Shaping a minibinder against a Fis family regulator

The target is a Fis family transcriptional regulator from Rheinheimera, possibly just one domain of it. The site combines a lysine-rich helix bearing an exposed phenylalanine, the largely hydrophobic loop that follows, and a neighbouring patch around a proline.

Target sequence: MKLTKTCRKIDGYIQKAVAVVEEQAKAEIEGFVSLSYTASFNHFPASLRVICLFTDDNALATAKTSGAEQLLQKWVHKQMFKVGFVLKDARNNVILQSVTDTAGTTTLN

The starting binder, 83 residues long: NEEEEEEAIAGTFQSKSDVREEIAKLSLEVLRRALRLMIYQLDYYLEMLEEEGEGELSEEDVKTIENARKYIRFLAELVREKQ

Co-folded model of the target and the binder:
Amino acid sequence: MKLTKTCRKIDGYIQKAVAVVEEQAKAEIEGFVSLSYTASFNHFPASLRVICLFTDDNALATAKTSGAEQLLQKWVHKQMFKVGFVLKDARNNVILQSVTDTAGTTTLN
Amino acid sequence: NEEEEEEAIAGTFQSKSDVREEIAKLSLEVLRRALRLMIYQLDYYLEMLEEEGEGELSEEDVKTIENARKYIRFLAELVREKQ
Repeated sequence: MKLTKTCRKIDGYIQKAVAVVEEQAKAEIEGFVSLSYTASFNHFPASLRVICLFTDDNALATAKTSGAEQLLQKWVHKQMFKVGFVLKDARNNVILQSVTDTAGTTTLN
Repeated sequence: NEEEEEEAIAGTFQSKSDVREEIAKLSLEVLRRALRLMIYQLDYYLEMLEEEGEGELSEEDVKTIENARKYIRFLAELVREKQ
């Protein structure tokens, strides 16, 4: 696989990008807790899922109606582009969840 | 599928030269779509930079723009060669 040699580099790039988004979200989005992500090298960057965790179901619902979801999508798109990856439609890559739903992490081996 | 292939090609503009050799082997149709996607996405990135801080670009932003432009030129040359 020609892209297998870059698996660890891709993980490092994703980590850099999402760290910036997480910092910005903690500062600007009410109810936001943390970011995690999953990705499959075979289908990257389309496979990227950035999981944005919110404190409870009410905070999650507010984020979806307040424009925070769109803002997270814009920030993820921008930061991924800065590290060299184009997300065709960040709406497919950004997932909002409450604390009771998940705490996903990403490991590329 | 075409969308995943297109994104993978566009998402490698900071890739090693070995990946670029494999990109050169792709079909004209795939390369045309990747080129259009890269141009659109670079324009979008530039618009976001203007919204945030007009007239002042970080060293990282300059490098990102340069790398994207070089990759667009690379794709455009491949498209021209295969037409």

Initially, binder helices 3 and 4 surround target F81, and their acidic residues pair with target K74, K78 and K82. Binder helix 1 and the loop after it lie along target P45 and G84 to K88.

All structures and outcomes here are computed, and none comes from a binding measurement. Each step makes one or two swaps in the working design, the best binder so far, and only improvements are carried forward.

Step 1 pairs E4→F with A68→G. Binder E4, in helix 1, rests on target H43, while A68, in helix 4, grazes target F81. The pair is predicted to be neutral. Neither new residue holds a contact, suggesting that the old ones matter little.

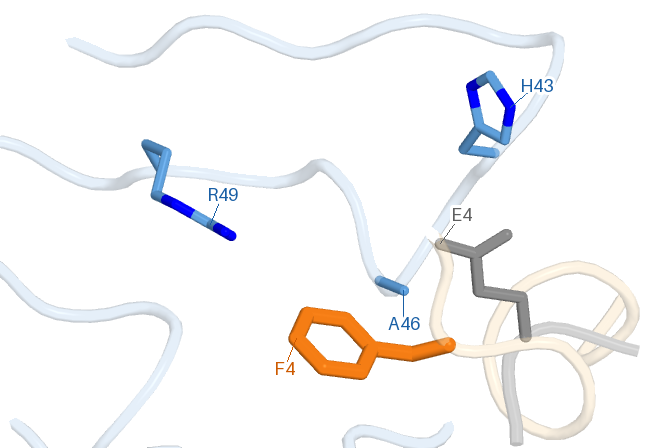
E4→F near target H43, A46 and R49, with the old side chain gray, the new one orange and target residues blue. Here and below, any dashes link polar atoms that lie close in one sampled model; some don't hold up in repeat predictions, and the text doesn't count them.

Step 2 tries A8→L in helix 1, where alanine brushes target F44 and P45, and E22→D in helix 2, off the interface. The result is level by the score. Neither replacement engages the target, and new contacts from binder A10 and M38 to target V86 bring no net gain.

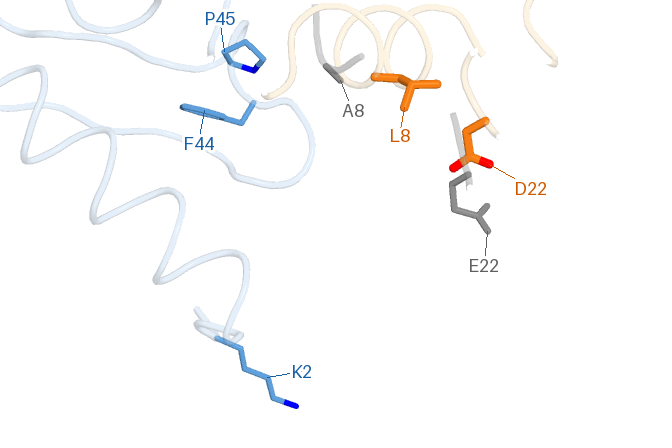
A8→L and E22→D, with target K2, F44 and P45.

Step 3 makes Q14→A and S17→L in the binder's loop. Q14 hydrogen-bonds to the backbone of target K82 and lies against V83 and G84; S17 has no regular partner. This is a better predicted binder, and both swaps stay. L17 reaches target I10 and F85, A14 only skims G84, and binder F13 gains a backbone hydrogen bond with G84. Covering hydrophobic surface with leucine may help, though either swap could be responsible.

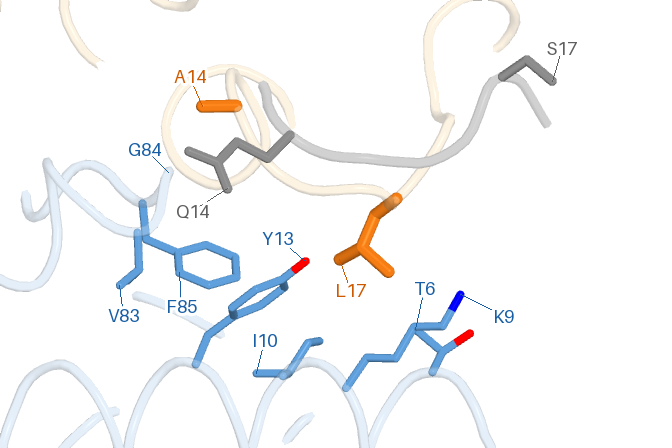
Q14→A and S17→L, with target I10, Y13, V83, G84 and F85.

Step 4 tests F13→A alone. This loop phenylalanine sits against target F81, G84 and V86. The swap is predicted to be deleterious, and the binder can no longer be placed reliably. The ring probably anchors the loop in a way a methyl group cannot.

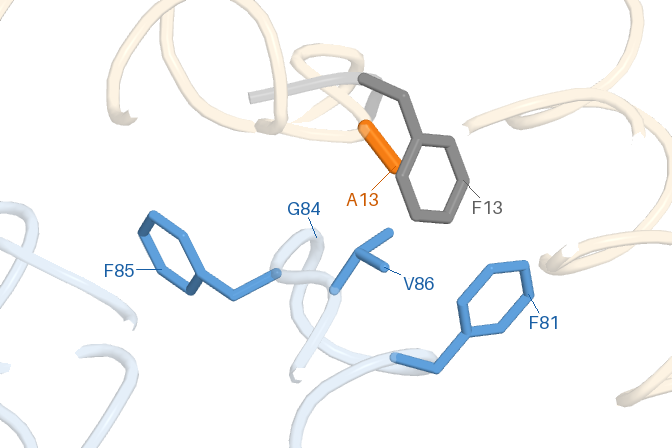
F13→A, with target F81, G84, F85 and V86.

Step 5 combines F13→N with M48→W in helix 3, where methionine lies against target K74 and K78. The variant is inferior by the score, and its docking is uncertain. Polar asparagine seems a poor substitute on the hydrophobic patch, although the bulky tryptophan may contribute.

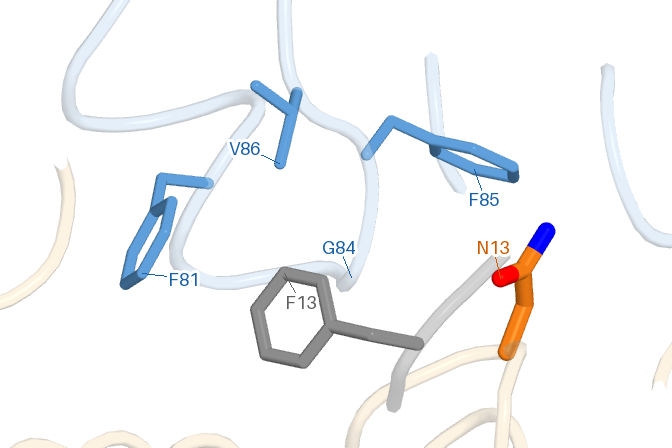
F13→N laid onto the earlier design's pose, with target F81, G84, F85 and V86.

Step 6 joins F13→E, at that same patch, with E6→P in helix 1, where glutamate forms a salt bridge with target K88. A poorer predicted binder results, again without a dependable placement. Burying a charge is likely costly, and proline may also disrupt the helix.

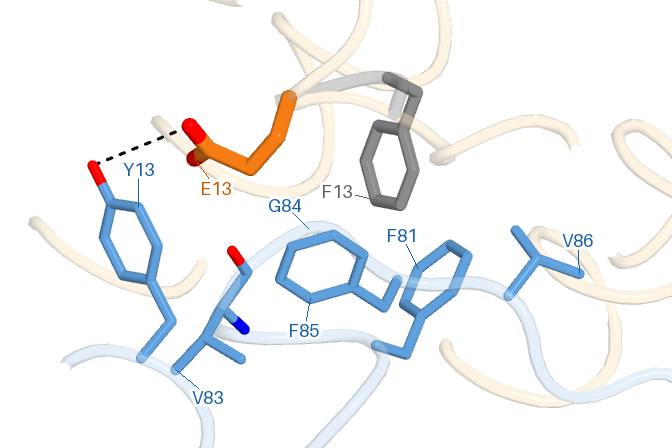
F13→E, with target Y13, F81, G84, F85 and V86.

Step 7 makes G11→E in helix 1, where glycine has only glancing contact with target P45 and G84 to V86. The swap is predicted to be beneficial and joins the working design. E11 rests on target P45 and K88, forms a salt bridge with K88, and hydrogen-bonds backbone to backbone with V86. Binder E7 also pairs with K88 while leaving target A46. Complementary charge and a less flexible backbone could both help.

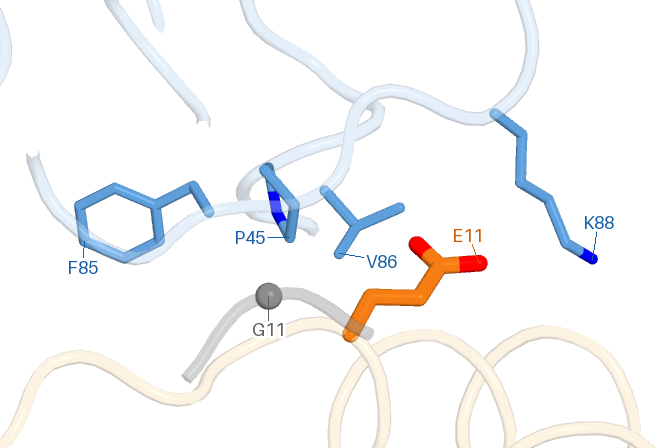
G11→E, with target P45, F85, V86 and K88.

Step 8 tries E5→D and L17→M. Binder E5, in helix 1, grazes target H43, while L17 now nestles against target K9, I10 and F85. By the score, the pair is inferior. D5 brushes target N42 and H43, and M17 keeps I10 and F85 but trades K9 for Y13. Flexible methionine may fit less snugly, or aspartate may weaken the helix.

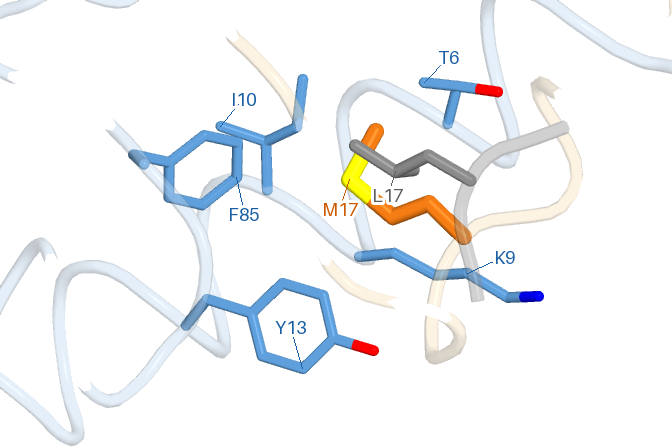
L17→M, with target T6, K9, I10, Y13 and F85.

Step 9 makes Y71→R in helix 4, at a position with no lasting target contact. This is a far poorer predicted binder. R71 makes no contact either, but binder E11 loses its hold on target V86 and K88, while binder S15 picks up G84 and F85. Perhaps the tyrosine supports the binder's fold; its target contacts alone offer no explanation.

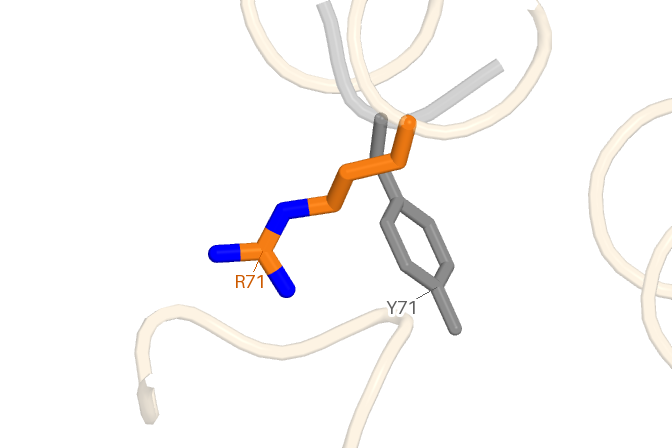
Y71→R, with no target residue close enough to draw.

Step 10 combines T12→R in the loop with Q41→A in helix 3. T12 leans on target F85, while Q41 hydrogen-bonds to target H77 and touches V86. The pair is superior by the score and is kept. R12 retains F85 and hydrogen-bonds to the backbone of target F41 and F44, while A41 fits against target F81 and V86. Arginine's reach and alanine's compactness are both plausible advantages, and this step cannot separate them.

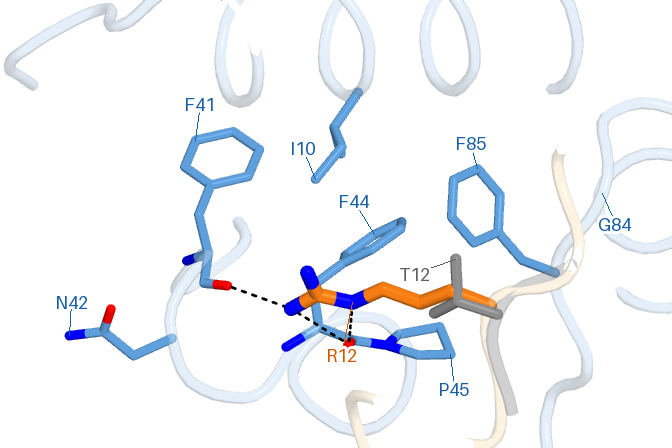
T12→R, with target F41, N42, F44, P45 and F85.

Step 11 shortens a side chain with E11→D. In the current model, E11 rests on target P45 and shares a backbone hydrogen bond with V86. The change is predicted to be deleterious. D11 merely skims target P45 and F85, and binder R12, A14 and L17 lose contacts with target F44, Y13 and I10, respectively. Since the charge is unchanged, length or backbone preference probably matters.

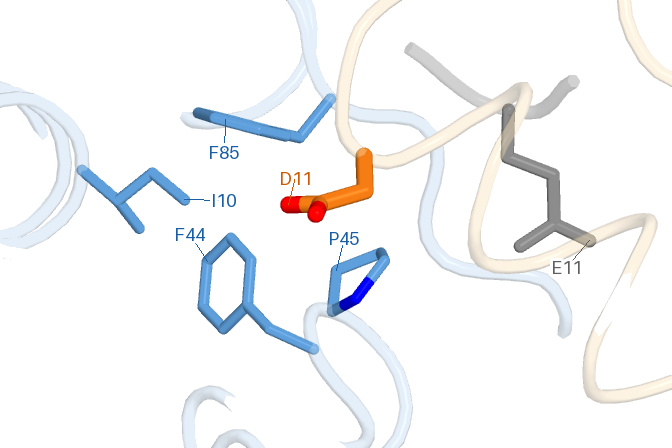
E11→D, with the old binder laid onto the new pose beside target I10, F44, P45 and F85.

Step 12 makes M48→I, replacing the methionine that lies on target K74 and K78. The result is a better predicted binder and becomes the working design. I48 keeps both lysines and adds target H77. Binder M38 now meets target F81, and the backbone of binder A41 hydrogen-bonds to H77. The compact, branched side chain may seat helix 3 more closely.

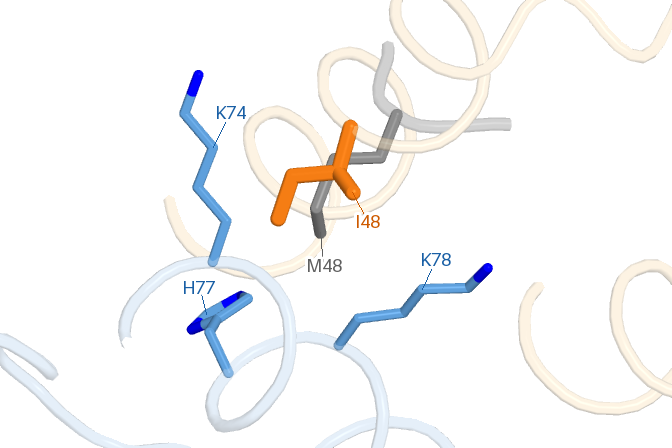
M48→I, with target K74, H77 and K78.

Step 13 pairs E5→D with L49→Y in helix 3. E5 now rests on target H43, and L49 grazes target K78. Together they are inferior by the score. D5 only brushes target N42, and Y49 finds no steady partner. Either swap could carry the cost.

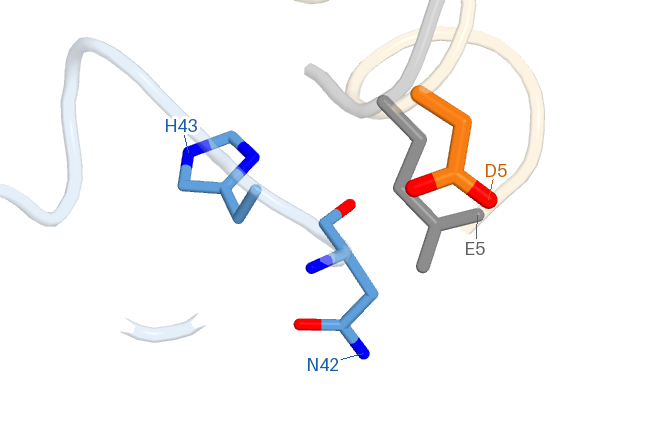
E5→D, with target N42 and H43.

Step 14 reverses the charge beside target H43 with E5→R. This is predicted to be neutral, so E5 stays. Like aspartate, arginine leaves H43 and just skims target N42. That contact therefore looks dispensable, and the previous setback more likely reflects L49→Y or aspartate's low helix propensity.

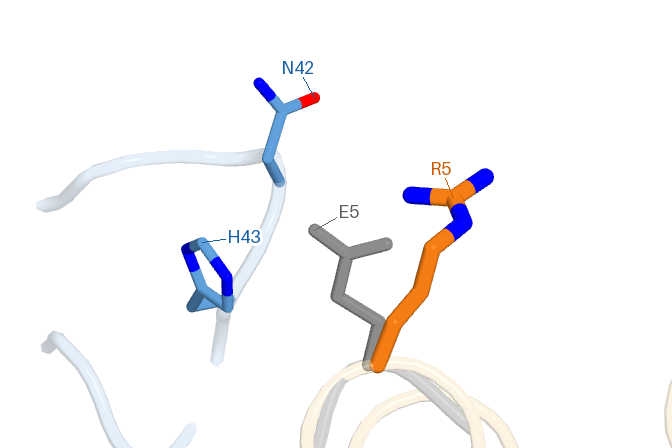
E5→R, with target N42 and H43.

Step 15 tries A14→M and L37→V. Binder A14 touches target Y13 and G84, with a backbone hydrogen bond to the latter; L37, in helix 3, covers target V86 and K88. The variant is a poorer predicted binder. M14 lies on target V83 and G84 without Y13 or the hydrogen bond, and V37 keeps only K88. One side chain may be too large, the other too short, or both.

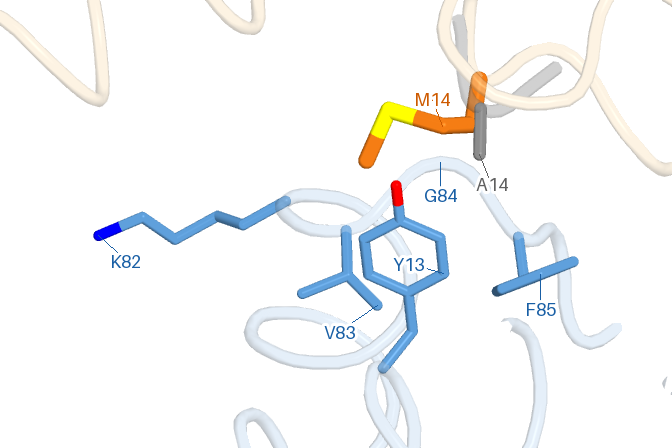
A14→M, with target Y13, K82, V83, G84 and F85.

Step 16 combines L42→Q with L49→Y, both in helix 3. L42 presses on target F81, while L49 lightly touches target K78. The pair is predicted to be strongly deleterious. Q42 still meets F81, Y49 has no steady contact, and binder K16 loses target Y13. The drop exceeds that of step 13, which shares L49→Y, hinting that a polar amide suits F81 badly.

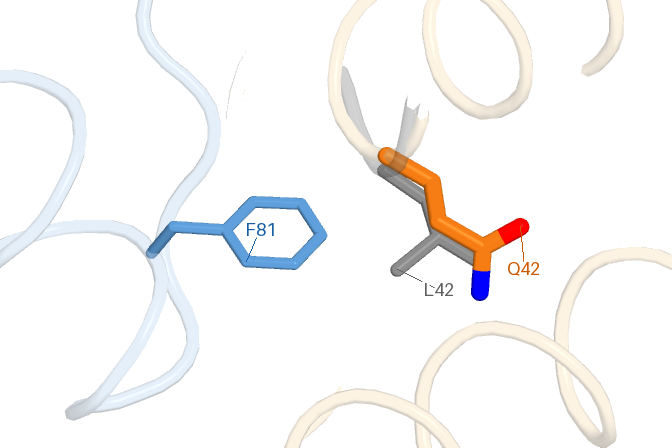
L42→Q, with target F81.

Step 17 makes Y44→L in helix 3, where tyrosine lies against target H77. The variant is equivalent by the score, and Y44 remains. Leucine also touches H77, so an aromatic ring seems unnecessary here.

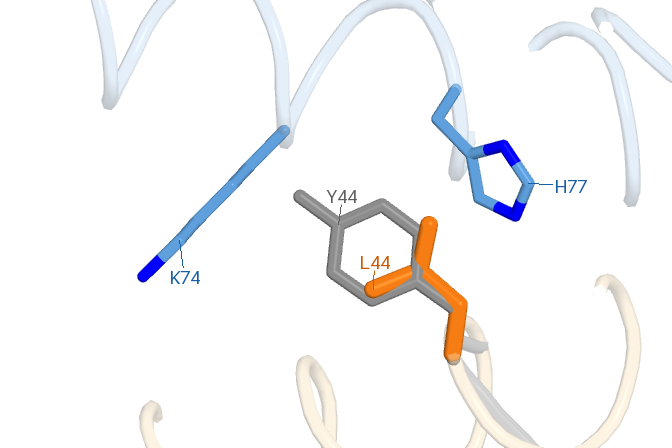
Y44→L, with target K74 and H77.

The best design overall is the one from step 12, carrying G11→E, T12→R, Q14→A, S17→L, Q41→A and M48→I. It is a far better predicted binder than the start, and its interface is modelled with confidence.

Final sequence: NEEEEEEAIAERFASKLDVREEIAKLSLEVLRRALRLMIYALDYYLEILEEEGEGELSEEDVKTIENARKYIRFLAELVREKQ

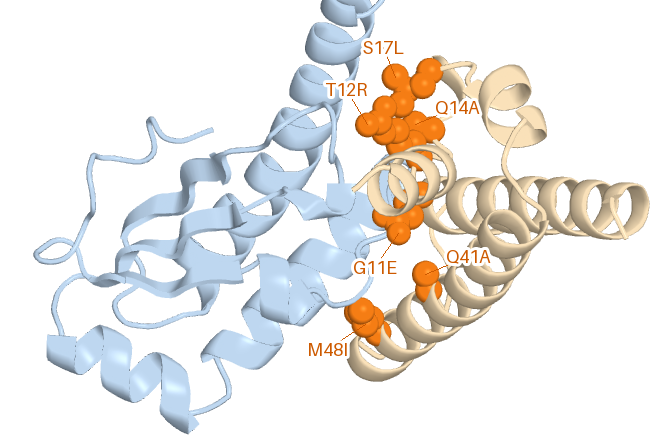
The final complex, with the target pale blue, the binder pale orange and side chains that differ from the start as orange spheres.

The predictions favor a hydrophobic centre over target F81 and V86, built from the binder's aromatic F13, aliphatic L37 and L42, M38 and small A41. Along the target's loop, they favor backbone hydrogen bonds from binder positions 11, 13 and 14, with glutamate at 11 reaching target K88. Arginine at 12 for the target backbone, alanine at 14 and leucine at 17 for target I10 and F85 also belong to the favored design, though these, like A41, arrive in paired swaps. Along the target's helix, the preference is for isoleucine at binder position 48, while the acidic residues facing target K74, K78 and K82 persist untested.

The predictions argue against removing the binder's F13 ring, shortening E11 or putting arginine in place of Y71, even though that tyrosine lies off the interface. More tentatively, they disfavor a polar residue at binder position 42, extra bulk at 14 or 49, and a shorter side chain at 37.